# Editing a minibinder against a putative sterol carrier protein

The target is a putative sterol carrier protein from Bacillales.

Target sequence: MTKDYSVKEIFDKIEQALNENPKPIEGINAIYQYDLSGDDGGTYQLHLSGGEAKVYDDSPNQADCTLQMSVNDFKEMLMGNLSGTAAFMSGKLKVKGNIGLAMKLENLLRQYDVNQYI

Starting binder sequence: SLTKEELREKLQEIMSKMSDKDALETFMEMAERRGMLEAEPGQEPAEVPKEEVIGMILKYGSYDILEEVLSDLQ

Predicted complex (target, then binder):
């Protein structure tokens, strides 16, 4: 698998995947924030509302759940090499806000074949 | 001292008898104590079935985490 995608490109692909198959997100209204550390890091928000997904590369709203991890660990999660639960329990992922929403996001993303977009 | 598997067995037995709310609160208290979670004060957490909480702890919990959670419940 390639690791050449920037974090911004990865989020663009996540946004595309969620909007192309909105069934799993139709009942979710939440704002998730990713604080990604290291090279190519930054702050991103994923807004889920009304069966639509929108990604922002800033923080226009207060997030319901903030996920803090390194860019490298984030990419390992997306490639399927590190589960979100394992990352959380090992301290690679820290959560601020509603932990239940973080668990819902992991379950939701497992329903997508993210590998075809990254 | 108990083995990791014995810790898992005791935790499964105890936690299966808890409510969803009590199981989640136990987990969140441990997670906050360890710096894994910074919960918002006064915010009601989303509903989480206790089986998901138990699964996280038993599948991914280190020996120290299992021991700490068991200590909290005794």

Every binding outcome here is computed from predicted structures, and nothing is measured.

## Glu38Val + Met56Gln

Relative to the starting design, Glu38Val + Met56Gln is predicted to be detrimental to binding. Val38 keeps the backbone hydrogen bonds to target Val95 and Gly97 but removes a charge. Gln56 gains a hydrogen bond to target Thr85 while giving up methionine's nonpolar contact with target Met103. Either loss could matter, and the start remains the current lead.

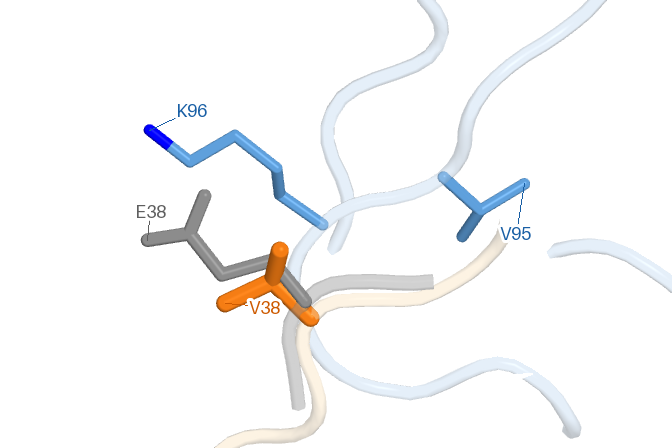
Glu38Val beside target Val95 and Lys96, with the old side chain gray, the new one orange and target residues blue. The close-ups each come from a single predicted structure, whose polar contacts are dashed; the discussion ignores those that don't recur across predictions.

## Leu37Val + Gln43His

After Leu37Val + Gln43His, predicted affinity is about the same. In the binder's loop, Val37 still meets target Val95 and trades target Ile99 for Phe88, plausibly an even exchange of hydrophobic partners. Position 43 only grazes the target with either side chain. Neither edit is kept.

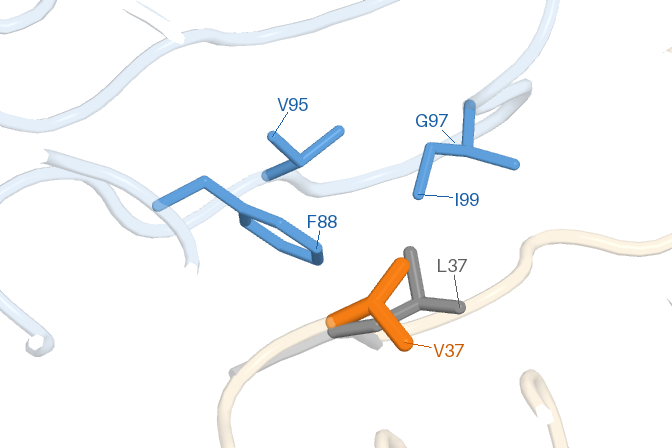
Leu37Val with target Phe88, Val95, Gly97 and Ile99.

## Leu24Phe + Gly35Glu

Carrying Leu24Phe + Gly35Glu, the binder is essentially unchanged in modelled binding. Phe24, in helix 2, rests against target Ile99, which leucine hardly reaches, while position 35 stays peripheral. Binder Phe27 and Ala46 lose touch with target Met89 and Gly100 respectively, perhaps cancelling the gain. The current lead stands.

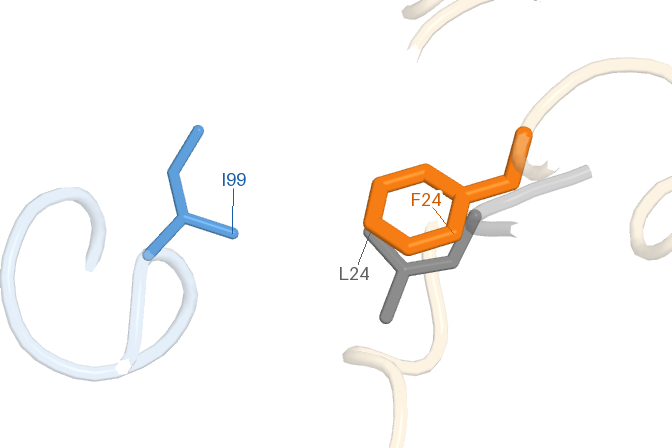
Leu24Phe next to target Ile99.

## Leu37Lys + Pro45Ser

Leu37Lys + Pro45Ser is expected to be highly detrimental to binding and is dropped. The mutant has no reliable bound pose, so only the old contacts offer clues. Leu37 lies against target Val95 and Ile99, a greasy setting that probably suits a charge poorly. Replacing Pro45 may also loosen the loop.

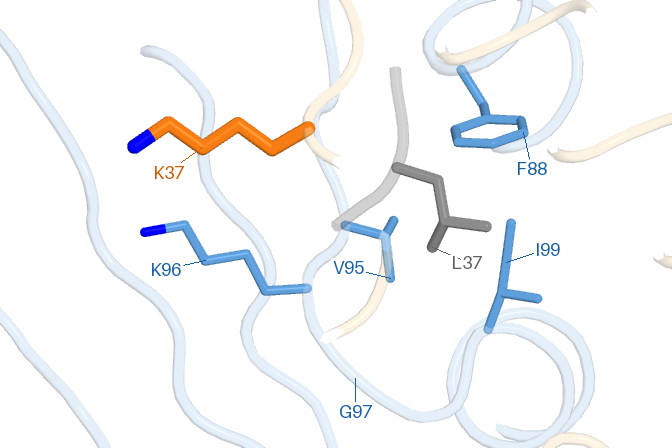
Leu37Lys with target Phe88, Val95, Lys96, Gly97 and Ile99.

## Glu38Leu + Tyr60Trp

After Glu38Leu + Tyr60Trp, computed affinity is far lower, and the binder cannot be placed with confidence. Tyr60, in helix 3, covers target Thr85, Ala86 and Met89, where tryptophan may be too bulky. Leu38 also removes an acid beside target Lys96. The effects cannot be separated, and both edits are discarded.

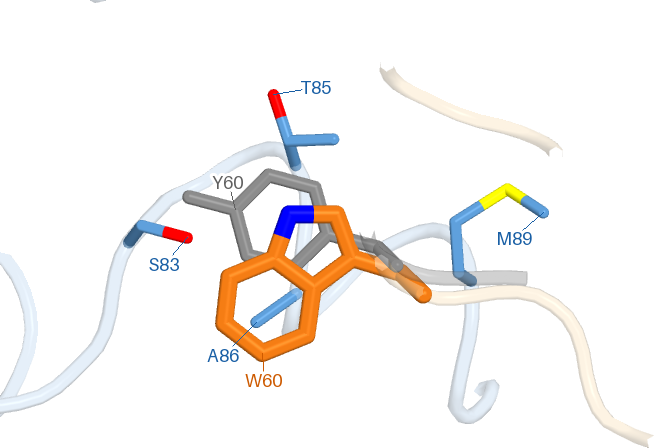
Tyr60Trp near target Ser83, Thr85, Ala86 and Met89.

## Met28Tyr + Ala46Ile

With Met28Tyr + Ala46Ile, the binder is predicted to bind much as the current lead does. Tyr28 largely lets go of target Ile99, and Ile46 leans on target Asn98 without alanine's backbone hydrogen bond. Shifts elsewhere, including binder Glu52 meeting target Met103, may compensate. The pair is not retained.

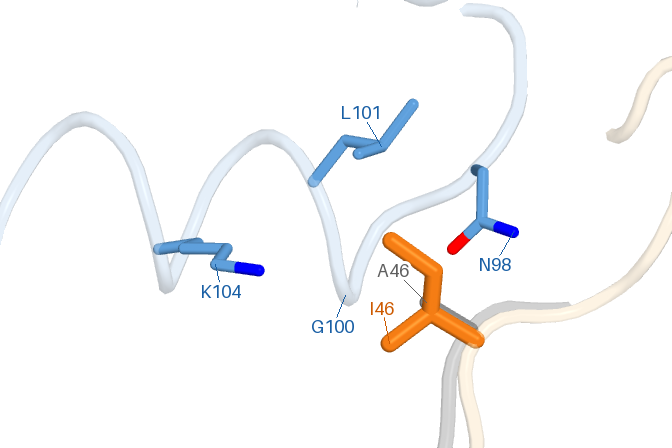
Ala46Ile with target Asn98, Gly100, Leu101 and Lys104.

## Glu40Asp + Tyr60His

Glu40Asp + Tyr60His is predicted to be beneficial for binding. His60 preserves tyrosine's packing against target Thr85, Ala86 and Met89 and adds a hydrogen bond to that threonine, as suits a compact polar ring. Position 40 stays at the margin, so histidine is the likelier cause, though it is not tested alone. This mutant becomes the current lead.

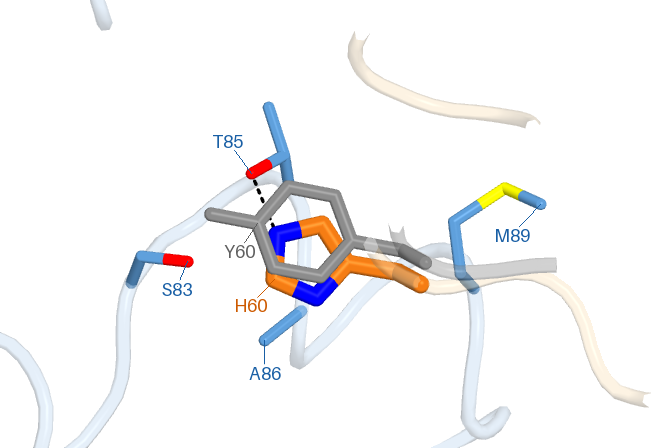
Tyr60His near target Ser83, Thr85, Ala86 and Met89.

## Phe27Trp + Ile57Leu

After Phe27Trp + Ile57Leu, expected affinity is much lower. Trp27 keeps target Phe88 and Met89 and extends to Ile99 and Met103, while position 57 still only brushes the target. Binder Ala46 loses a contact with target Leu101. The contacts hardly explain so large a drop, although the bigger ring may crowd the interface. Neither edit goes forward.

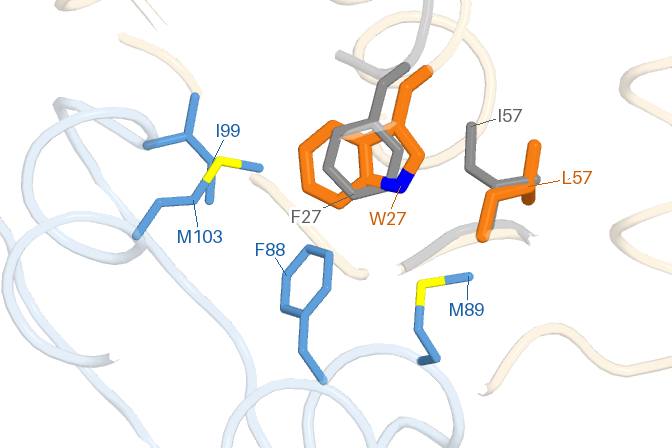
Phe27Trp + Ile57Leu with target Phe88, Met89, Ile99 and Met103.

## Met28Ile + Val69Ile

Carrying Met28Ile + Val69Ile, the binder is about level with the current lead in modelled binding. Isoleucine takes over methionine's hydrophobic contact with target Ile99, and position 69, in helix 4, has no lasting target contact in either form. The current lead stays.

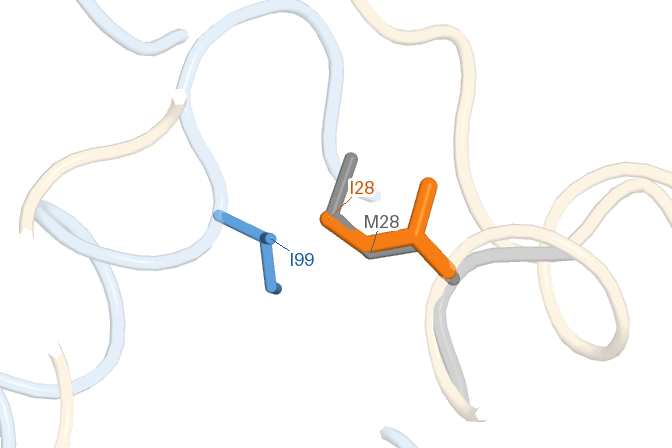
Met28Ile beside target Ile99.

## Asp40Glu + His60Arg

Asp40Glu + His60Arg is computed to be detrimental to binding and is set aside. Arg60 hydrogen-bonds to target Ser83 but abandons both the bond and the packing that histidine has with target Thr85. Binder Ala46 also loses target Leu101. Since Glu40 remains peripheral, the threonine appears to be the more useful partner for position 60.

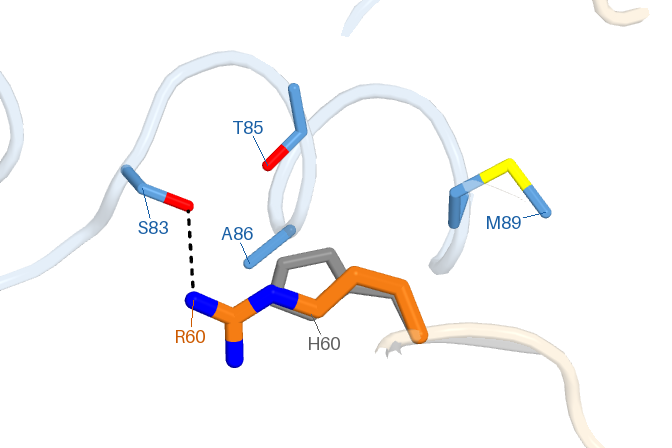
His60Arg near target Ser83, Thr85, Ala86 and Met89.

## Ala46Val + Glu47Pro

After Ala46Val + Glu47Pro, predicted affinity is higher. Val46 holds the backbone hydrogen bond to target Asn98 and broadens its packing from target Gly100 and Leu101 to include Asn98 and Lys104. Pro47 gives up glutamate's faint contact with that lysine, but its ring may stiffen the loop in a helpful shape. Both edits join the current lead.

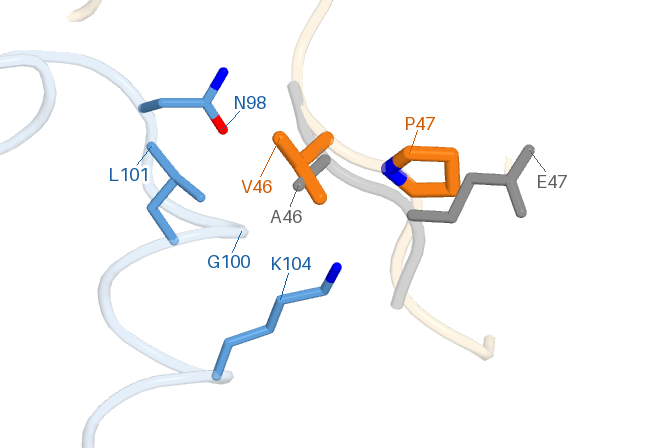
Ala46Val + Glu47Pro with target Asn98, Gly100, Leu101 and Lys104.

## Phe27Tyr + Glu38Asp

With Phe27Tyr + Glu38Asp, the binder is severely impaired in predicted binding. In the current lead, Glu38 forms a salt bridge with target Lys94. The shorter Asp38 loses it while keeping the backbone bonds. Tyr27 packs as phenylalanine does but brings a hydroxyl to a nonpolar patch, and binder His60 loses its bond to target Thr85. Any of these could contribute, and the pair is rejected.

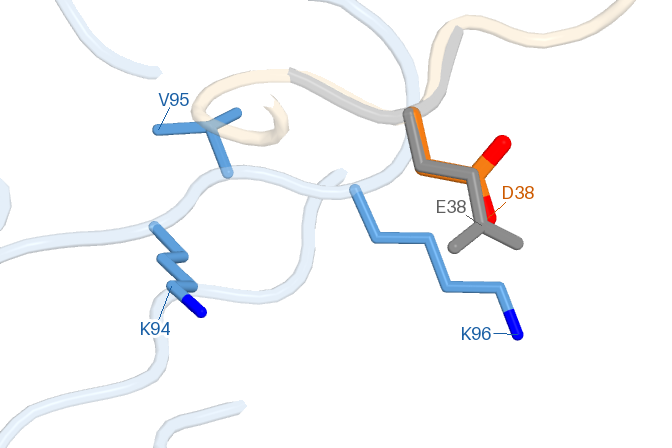
Glu38Asp beside target Lys94, Val95 and Lys96.

## Ala31Ile + Leu37Tyr

Ala31Ile + Leu37Tyr is expected to harm binding relative to the current lead. Ile31 reaches target Ile99 as well as Phe88, and Tyr37 keeps leucine's partners while adding a hydrogen bond to the backbone of target Gly97. These gains do not account for the decline, which might reflect crowding. Neither edit is kept.

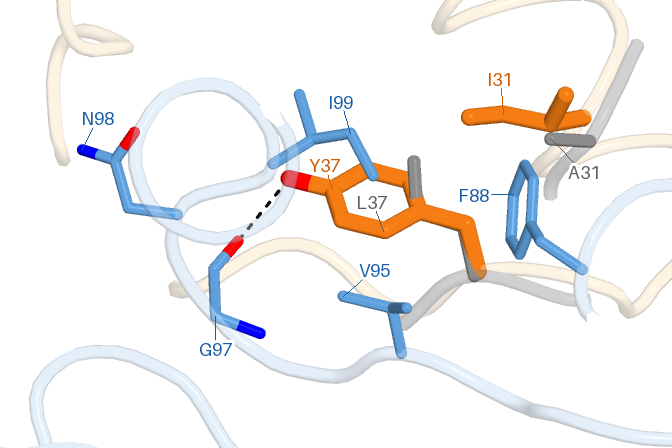
Ala31Ile + Leu37Tyr with target Phe88, Val95, Gly97, Asn98 and Ile99.

## Leu37Val + Glu38Gln

After Leu37Val + Glu38Gln, modelled affinity is far lower. Val37 again swaps target Ile99 for Phe88, and neutral Gln38 loses the salt bridge to target Lys94. Binder Ala31 and Val46 also part from target Phe88 and Lys104 respectively. Because Leu37Val is tolerated in an earlier, different background, suspicion falls mainly on the missing charge. The current lead holds.

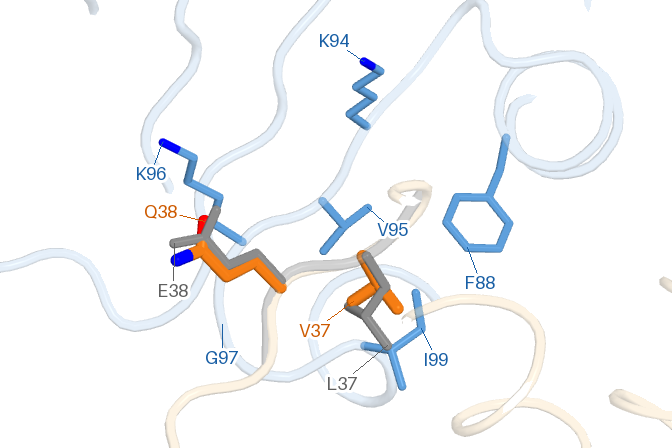
Leu37Val + Glu38Gln with target Phe88, Lys94, Val95, Lys96, Gly97 and Ile99.

## Phe27Leu + Val46Ala

Carrying Phe27Leu + Val46Ala, the binder is improved in predicted binding. Leu27 only skims target Phe88 and Met89, and the restored Ala46 packs less widely than valine while keeping its backbone bond. Meanwhile, binder Glu38 gains a salt bridge with target Lys96. Smaller side chains may let the binder settle more comfortably, though neither edit is isolated. This mutant is now the current lead.

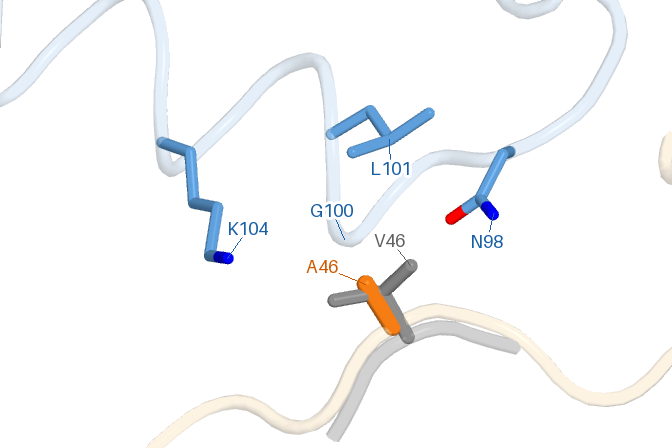
Val46Ala with target Asn98, Gly100, Leu101 and Lys104.

## Pro45His + Ile57Phe

Pro45His + Ile57Phe is predicted to be detrimental to binding and is not adopted. Phe57 engages target Met89 more fully than isoleucine does, while His45 loses proline's light contacts with target Ile99 and Gly100. A floppier loop or excess bulk in helix 3 could outweigh the added packing.

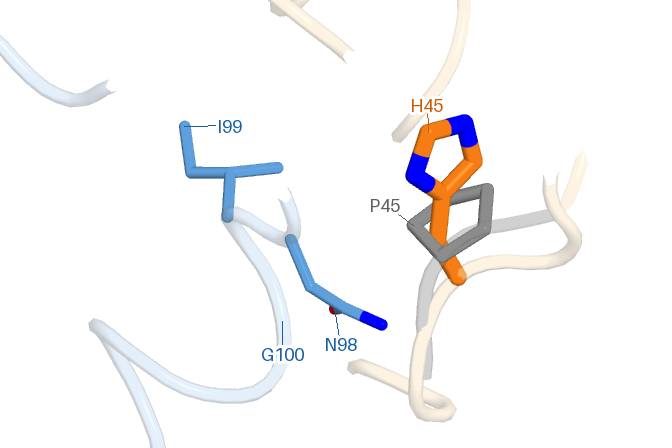
Pro45His near target Asn98, Ile99 and Gly100.

## Leu27Arg + Met36Ser

After Leu27Arg + Met36Ser, computed affinity is much lower, and no trustworthy pose emerges. Met36 lies against target Phe88 and Met89, which a small polar serine could scarcely cover, and Arg27 introduces a charge near the same patch. Both plausibly disrupt hydrophobic packing, and neither is kept.

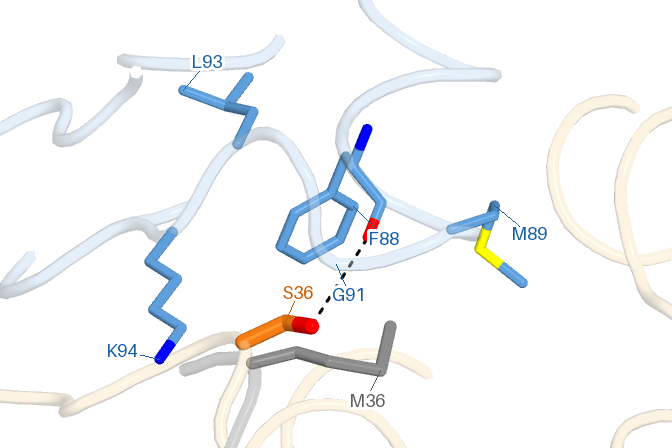
Met36Ser with target Phe88, Met89, Gly91, Leu93 and Lys94.

## The final design and what the target wants

The best design overall is the start with Phe27Leu + Glu40Asp + Glu47Pro + Tyr60His. It is predicted to bind far better than the start, and its interface is modelled with confidence.

Final binder sequence: SLTKEELREKLQEIMSKMSDKDALETLMEMAERRGMLEADPGQEPAPVPKEEVIGMILKHGSYDILEEVLSDLQ

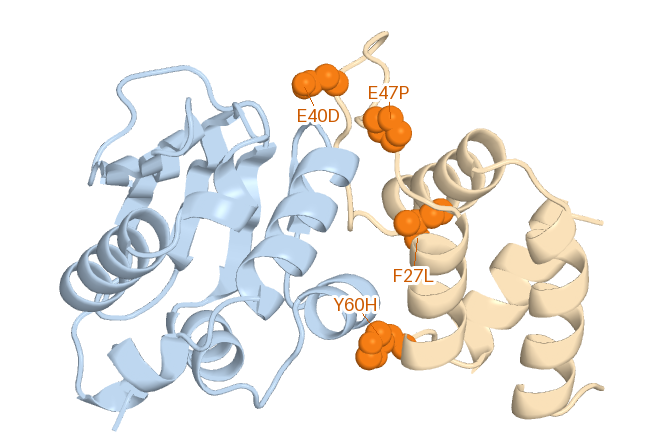
The final complex, with the target pale blue, the binder pale orange and side chains that differ from the start as orange spheres.

The predictions favor moderately sized nonpolar side chains over the target's Phe88, Met89, Val95, Ile99 and Met103. The binder supplies them through Met28, Met30 and the small Ala31 in helix 2, Met36, Leu37 and Val48 in the loop, Met56 in helix 3 and Ile65 in helix 4, with leucine sitting lightly at position 27.

Around that patch they favor specific polar contacts. The backbone of binder residues 36 and 38 pairs with target Val95 and Gly97, and glutamate at 38 has the charge and reach for target Lys94 or Lys96. Alanine or valine at binder position 46 preserves the backbone bond to target Asn98, and the best design flanks it with prolines. Binder His60 both packs against and hydrogen-bonds to target Thr85, while binder Glu52 bonds to target Asn107.

Because the edits come in pairs, the warnings for the binder are inferences. The predictions disfavor replacing Glu38, placing positive charge at 27 or 37, and making 36 or 56 polar. They also disfavor tryptophan or arginine at 60 and extra bulk around 27, 31, 37 and 57, even when that bulk touches more of the target.